Shaping a nanobody against ribosomal protein L7Ae

The target is ribosomal protein L7Ae from Eubacteriales, or possibly one domain of it. Its site combines strands, neighbouring loops and helices, and presents both hydrophobic and charged side chains. All structures and binding effects described here are computed, not measured.

Target sequence: MTSKDRVYGMLGLAMRAGKLVSGSDAVIGAIRSGGVELLIITKDISRNSLEKILKNTGDKEITCYSFGTSEELGYALGKPDRTVAAIMDKSFAEGVSAILENINEEEDT

Starting nanobody: EVQLVESGGGLVQPGGSLRLSCAASDYISRFAVLGWYRQAPGKGREFVAAIILGILTRYADSVKGRFTISRDNSKNTVYLQMNSLRAEDTAVYYCAAKYGLGGDADYWGQGTQVTVSS

In silico complex, binder last:
């Protein structure tokens, strides 16, 4: 199982546990509520969508990773293409971050 | 542990140009924000430029239109093109990287000196 598969598996689990929201409007709502532990933003997000998210983060410190494509994220969550997801739970966020921080050529060969 | 090493600093006349480079020891595509800060003698460290997720760029008002941040993922290097340099740009320039949006940088370089003498 690749590190990419592990990330998407955990995102799917977080979704089923009610600990993840996806899509720009839902993520912005979660950011404003102050409960976001981790953002996943896809590499193919448009400039306008990213600016909208950044406008709503203000001076809050939110851990964020650029990962995957909107097609891949949508598939993992059982949704149409998604460019952004927010994890609302510290344990899921820490688990996903740990995998993402260790993705490199040595791990994926 | 990620290491950032700046280069390209030096002495330049007002109106001149320099290009700073920041080589990273790991993939720069893993960071949400890559940026440049500077610190003049007797002053605090101030924001210069950032590239966010490789998509958006932001600049301090004092450098907007003169400086351009860019990156080359294949070389794990971040650049700062500095044009129309002024004496006020004299400072030690630091490369910075972070995983998050907002907050302090996770990694800093040791800095490279830029001196603009009139």
């Amino acid at each position: 199982m690749t590190s990419k598969d592990r990330v998407y598996g955990m995102l799917g689990l977080a979704m089923r546990a009610g600990k993840l929201v996806s899509g720009s409007d839902a993520v912005i709502g979660a950011i404003r509520s102050g409960g976001v532990e981790l953002l996943i933003i896809t590499k193919d997000i448009s400039r306008n969508s990213l600016e909208k998210i950044l406008k709503n983060t203000g001076d809050k410190e939110i851990t964020c990773y650029s990962f995957g494509t909107s097609e891949e994220l949508g598939y993992a969550l059982g949704k149409p293409d998604r460019t952004v997801a927010a994890i609302m739970d510290k344990s899921f966020a820490e688990g996903v971050s740990a995998i993402l921080e260790n993705i490199n050529e040595e791990e994926d060969t | 542990e990620v290491q950032l090493v700046e280069s390209g600093g030096g002495l330049v006349q007002p109106g001149g140009s320099l290009r700073l480079s920041c080589a990273a020891s790991d993939y720069i595509s893993r960071f949400a924000v890559l940026g440049w800060y500077r610190q003049a003698p007797g002053k605090g460290r101030e924001f210069v430029a950032a590239i966010i997720l490789g998509i958006l760029t932001r600049y301090a008002d004092s450098v907007k239109g003169r400086f351009t941040i860019s990156r080359d993922n294949s070389k794990n290097t971040v650049y700062l093109q500095m044009n129309s340099l002024r004496a006020e740009d004299t400072a030690v320039y630091y490369c910075a990287a972070k995983y998050g949006l907002g907050g302090d940088a996770d990694y800093w370089g040791q800095g490279t000196q830029v001196t603009v003498s009139s």

Numbering runs sequentially along each chain, without an antibody scheme. Each candidate changes the nanobody and is compared with the incumbent, the best design so far. At the start, the binder's CDR1 loop lies by target E101 and N104, CDR2 covers the helix bearing target R47 and L50, and CDR3 pairs with the target backbone at I62 and C64.

What does L56F do in CDR2? Prediction: the modelled interaction gets stronger, and the candidate becomes the incumbent. Leucine packs on target R47, L50 and E51. Phenylalanine gives up E51 but reaches target I45 and S46, suggesting that a broad ring suits this junction of loop and helix. Binder T57 also gains a hydrogen bond involving the backbone with target R47.

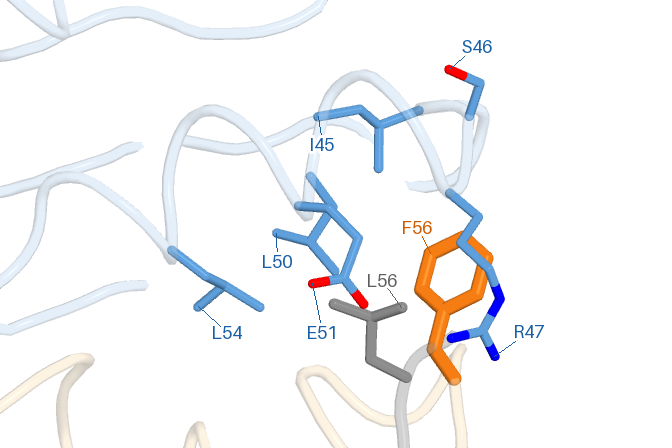
L56F near target I45, S46, R47 and L50, with the old side chain gray, the new one orange and target residues blue. Only one of the repeated predictions is pictured each time, with dashes for its possible hydrogen bonds; the text follows the consensus of the predictions, so the two can differ.

How do Y27H in CDR1 and G102S in CDR3 fare together? Prediction: the candidate ranks far worse and is dropped. Binder Y27 packs on target E105, while G102 grazes the target loop from T57 to E61. With both replaced, no reliable pose emerges, and this pair alone cannot show which change is responsible.

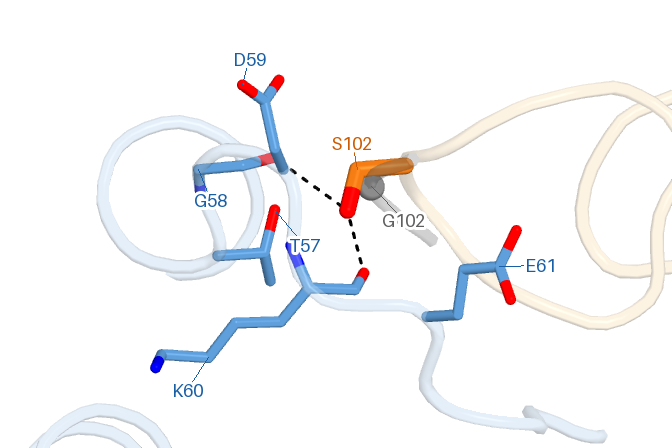
G102S beside target T57, G58, K60 and E61.

What follows from G100N in CDR3? Prediction: computed binding goes down, so glycine stays. Its backbone hydrogen bond with target E61 gives way to asparagine packing on target E61 and I62. Binder F56 also loses target I45 and S46. A side chain here may disturb the close approach of the backbone.

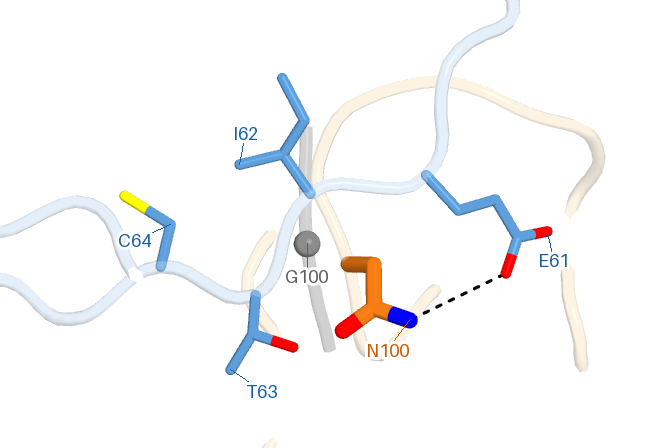
G100N beside target E61 and I62.

Does T57S in CDR2 matter? Prediction: it ranks higher and is carried forward. Serine makes the same backbone hydrogen bond with target R47 as threonine, so the contacts do not explain why removing a methyl group helps.

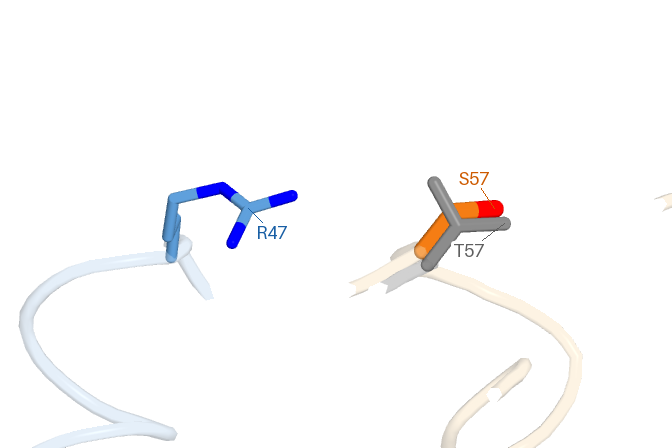
T57S next to target R47.

What about G102S alone? Prediction: computed binding falls sharply, and the change is discarded. Glycine only brushes target T57, G58, K60 and E61, yet serine leaves the binder without a dependable pose. CDR3 probably needs glycine's small size or backbone freedom here, which could also account for the earlier result with Y27H.

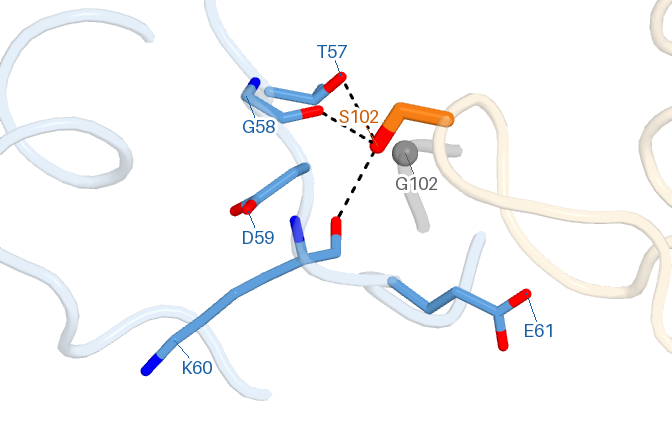
G102S and the target loop from T57 to E61.

How does CDR3 take K98P with Y99F? Prediction: the pair ranks far lower and is set aside. Binder K98 hardly meets target E61, but Y99 makes a backbone hydrogen bond with E61 and pairs backbone to backbone with target C64. The candidate has no trustworthy pose. Proline restricts the backbone and phenylalanine lacks tyrosine's hydroxyl, but their effects cannot be separated.

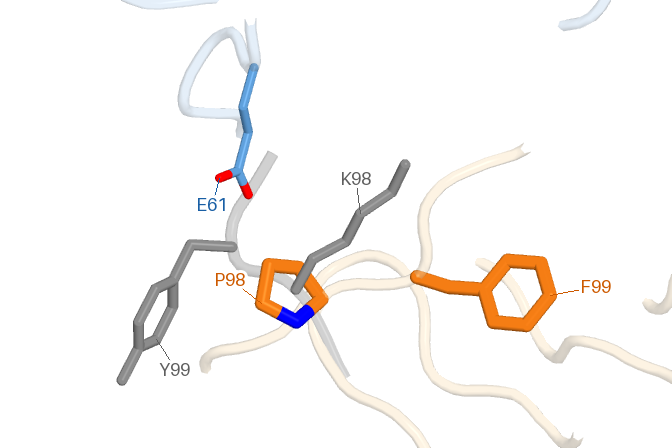
K98P and Y99F near target E61, with the candidate overlaid on the earlier pose.

What happens with I55L in CDR2 and L101Q in CDR3? Prediction: the modelled interaction gets much weaker, and neither is kept. Binder position 55 still packs on target K43 and adds S66. Binder L101 packs on target L54 and C64 and pairs with the I62 backbone, whereas glutamine retains only L54. The pose shifts, and binder Y99 loses its bonds to target E61 and C64. A polar group on a hydrophobic patch is a plausible cause, though it is not isolated.

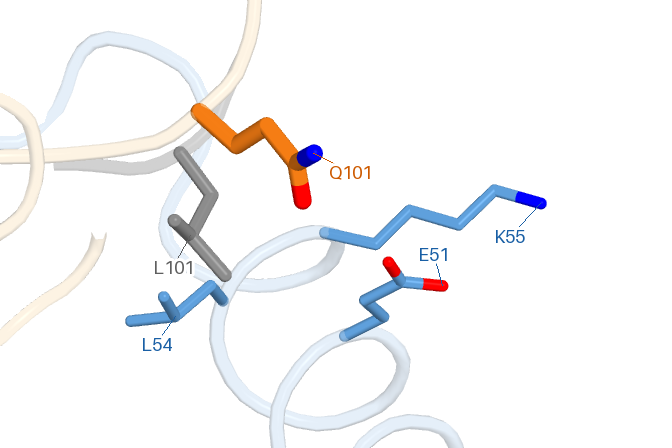
L101Q near target E51, L54 and K55, with the old binder overlaid on the new pose.

Does Y27L make a difference in CDR1? Prediction: it ranks about the same, and the incumbent stays. Leucine packs on target E105 just as tyrosine does, so the aromatic ring appears to offer nothing special against this acidic helix.

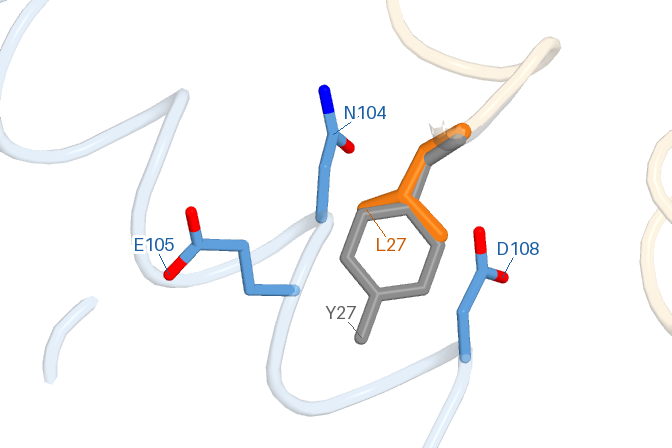
Y27L facing target N104, E105 and D108.

What comes of G103Y in CDR3? Prediction: computed binding drops steeply, and glycine is retained. Its backbone pairing with target G58 is replaced by tyrosine packing on target G58 and D59. Binder K98 gains a salt bridge with target E61, but Y99 and G100 lose their backbone hydrogen bonds. The ring probably pushes CDR3 out of alignment.

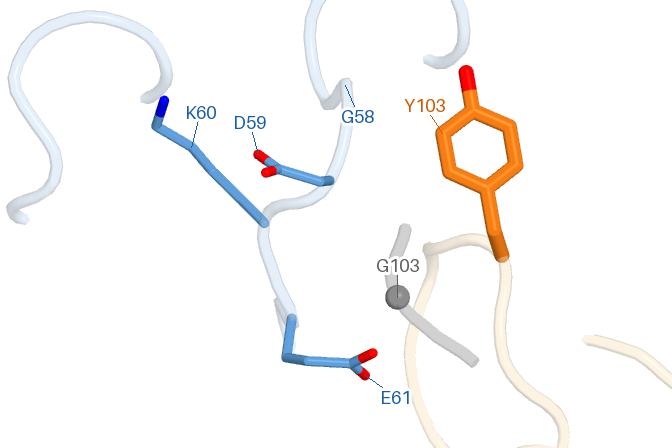
G103Y beside target G58 and D59.

How does Y27R in CDR1 combine with I55L in CDR2? Prediction: the pair ranks better and forms the new incumbent. Where tyrosine packs on target E105, arginine adds salt bridges to target E101 and D108, a hydrogen bond to the N104 backbone, and packing along that helix. Binder position 55 keeps its contact with target K43. Complementary charge is an appealing explanation, but neither change is tested alone.

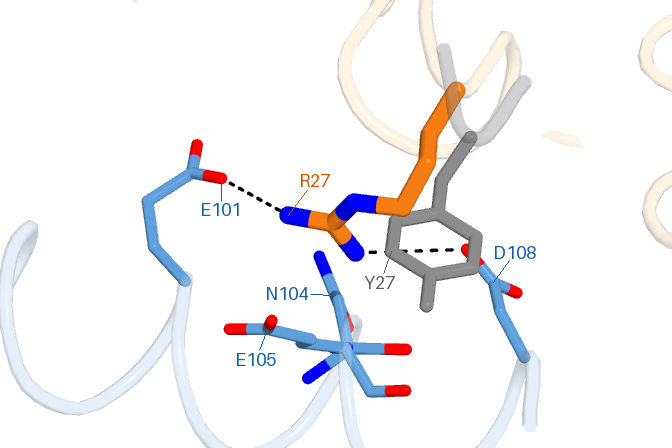
Y27R facing target E101, N104, E105 and D108.

What do F56L and S57P do in CDR2? Prediction: together they are expected to diminish binding greatly, and both are rejected. Leucine meets target R47 and E51, losing the ring's contacts with target I45, S46 and L50. Proline, which has no backbone amide hydrogen to donate, loses serine's bond with R47. Either loss could contribute.

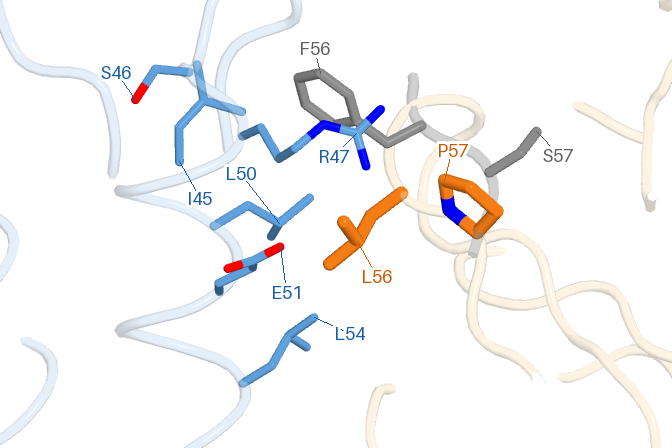
F56L and S57P near target I45, S46, R47 and L50.

And F56L alone? Prediction: it ranks lower, so phenylalanine stays. Leucine packs on target R47, L50 and E51 but misses I45 and S46, supporting the value of the ring's reach. The setback is smaller than with S57P included, which suggests that proline carries its own cost.

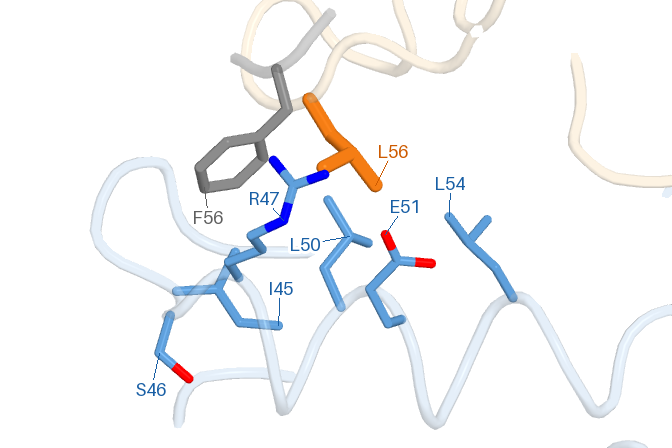
F56L near target I45, S46, L50 and E51.

How do A32I in CDR1 and S57D in CDR2 perform? Prediction: the modelled interaction weakens greatly, leaving the incumbent in place. Alanine only skims target C64, while isoleucine packs on target C64 and Y65. However, binder L53 loses target C64, Y65 and S66, and aspartate gives up serine's bond with target R47 despite its complementary charge. Isoleucine may crowd out L53, though either change could be at fault.

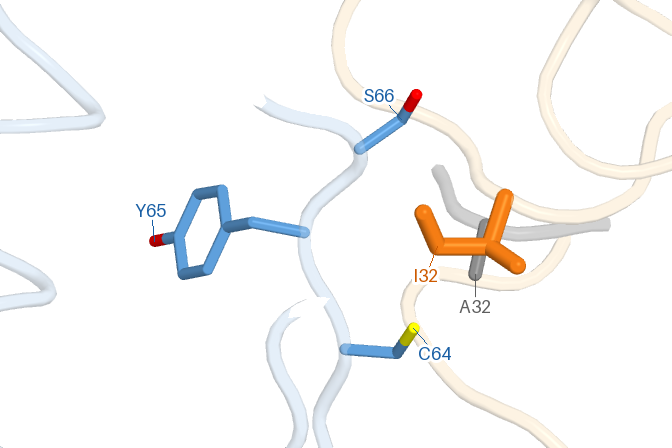
A32I beside target C64, Y65 and S66.

What is the effect of L101E in CDR3? Prediction: it ranks much worse and is not adopted. Leucine's packing on target C64 and pairing with target I62 disappear, and the glutamate instead packs on target L54 and bonds to its backbone. The pose moves, and binder R27 loses target E105 and D108. As with glutamine, a polar side chain seems poorly suited to this hydrophobic patch.

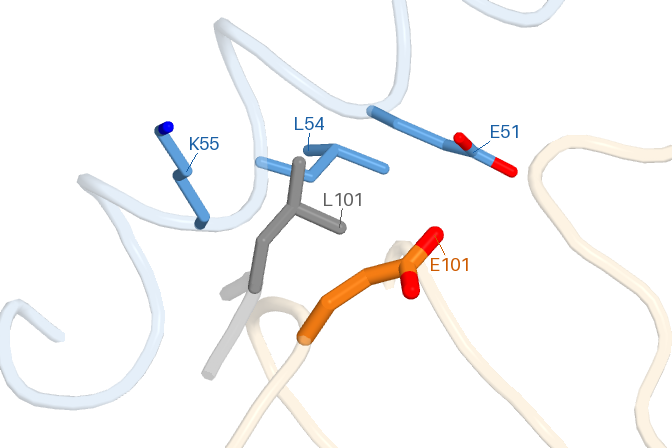
L101E near target E51, L54 and K55, with the old binder overlaid on the new pose.

What does G103K bring to CDR3? Prediction: computed binding goes far down, and the incumbent stands. Lysine packs on target E61 but loses glycine's backbone pairing with target G58. Tyrosine breaks the same pairing, so this position probably needs glycine's compactness or flexibility, even with acidic target residues nearby.

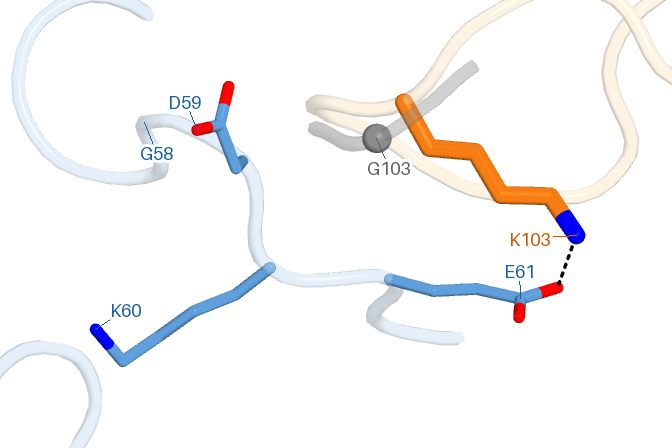
G103K beside target G58, D59 and E61.

What about L55A in CDR2 with G100E in CDR3? Prediction: this candidate ranks far lower and goes no further. Alanine loses leucine's packing on target K43. Glutamate trades glycine's backbone bond with target E61 for packing on target E61 and I62, bringing negative charges together. This echoes G100N, with possible repulsion added, though L55A may share the cost.

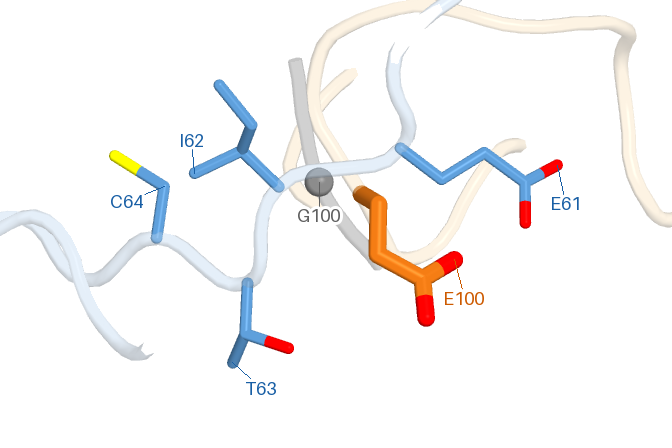
G100E beside target E61 and I62.

Does D106Y in CDR3 alter anything? Prediction: computed binding is essentially unchanged, and aspartate stays. Tyrosine removes a negative charge near target E61 but finds no stable target contact. The apparent repulsion may be minor, or its relief may be offset by small rearrangements elsewhere.

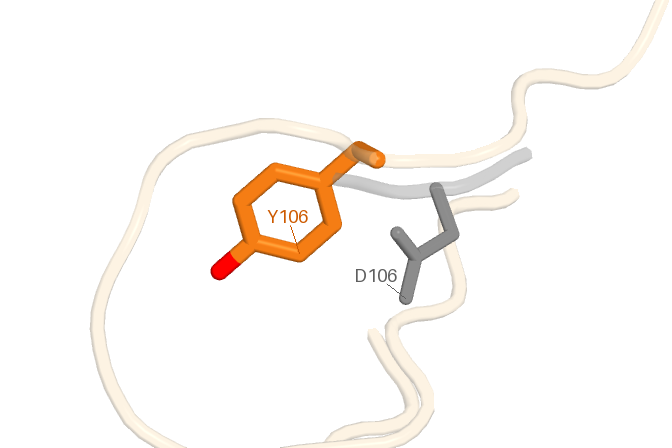
D106Y, with the old binder overlaid on the new pose and no target residue near enough to draw.

The best design overall carries Y27R, I55L, L56F and T57S. It ranks far better than the start, and its interface is predicted with confidence.

Final nanobody: EVQLVESGGGLVQPGGSLRLSCAASDRISRFAVLGWYRQAPGKGREFVAAIILGLFSRYADSVKGRFTISRDNSKNTVYLQMNSLRAEDTAVYYCAAKYGLGGDADYWGQGTQVTVSS

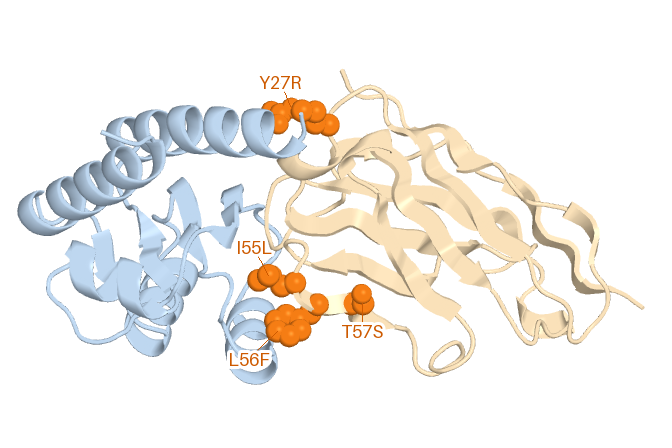
The final complex, with the target pale blue, the binder pale orange and side chains that differ from the start as orange spheres.

For this target, the predictions favor a CDR3 that lies close enough to bond through its backbone. Binder Y99 pairs with target C64, and hydrophobic L101 pairs with target I62 while covering L54 and C64. Glycine is favored at binder positions 100, 102 and 103.

In CDR2, they favor an aromatic ring at 56 spanning target I45, S46, R47 and L50, and a small serine at 57 bonding with R47. Binder L53 supplies hydrophobic packing on target I41, C64, Y65 and S66, while L55 rests on target K43. Positive charges complete the modelled interface: binder R27 meets target E101 and D108, R30 meets target E101, and R58 meets target E51, although none has its contribution isolated.

The predictions argue against adding side chains at those CDR3 glycines, placing polar or charged groups at binder 101, or shrinking the ring at 56. Proline or aspartate at 57 and extra bulk at 32 also look unfavorable, on evidence from paired changes only. Throughout, extra side-chain packing is a poor trade in these models when it costs CDR3 its backbone hydrogen bonds.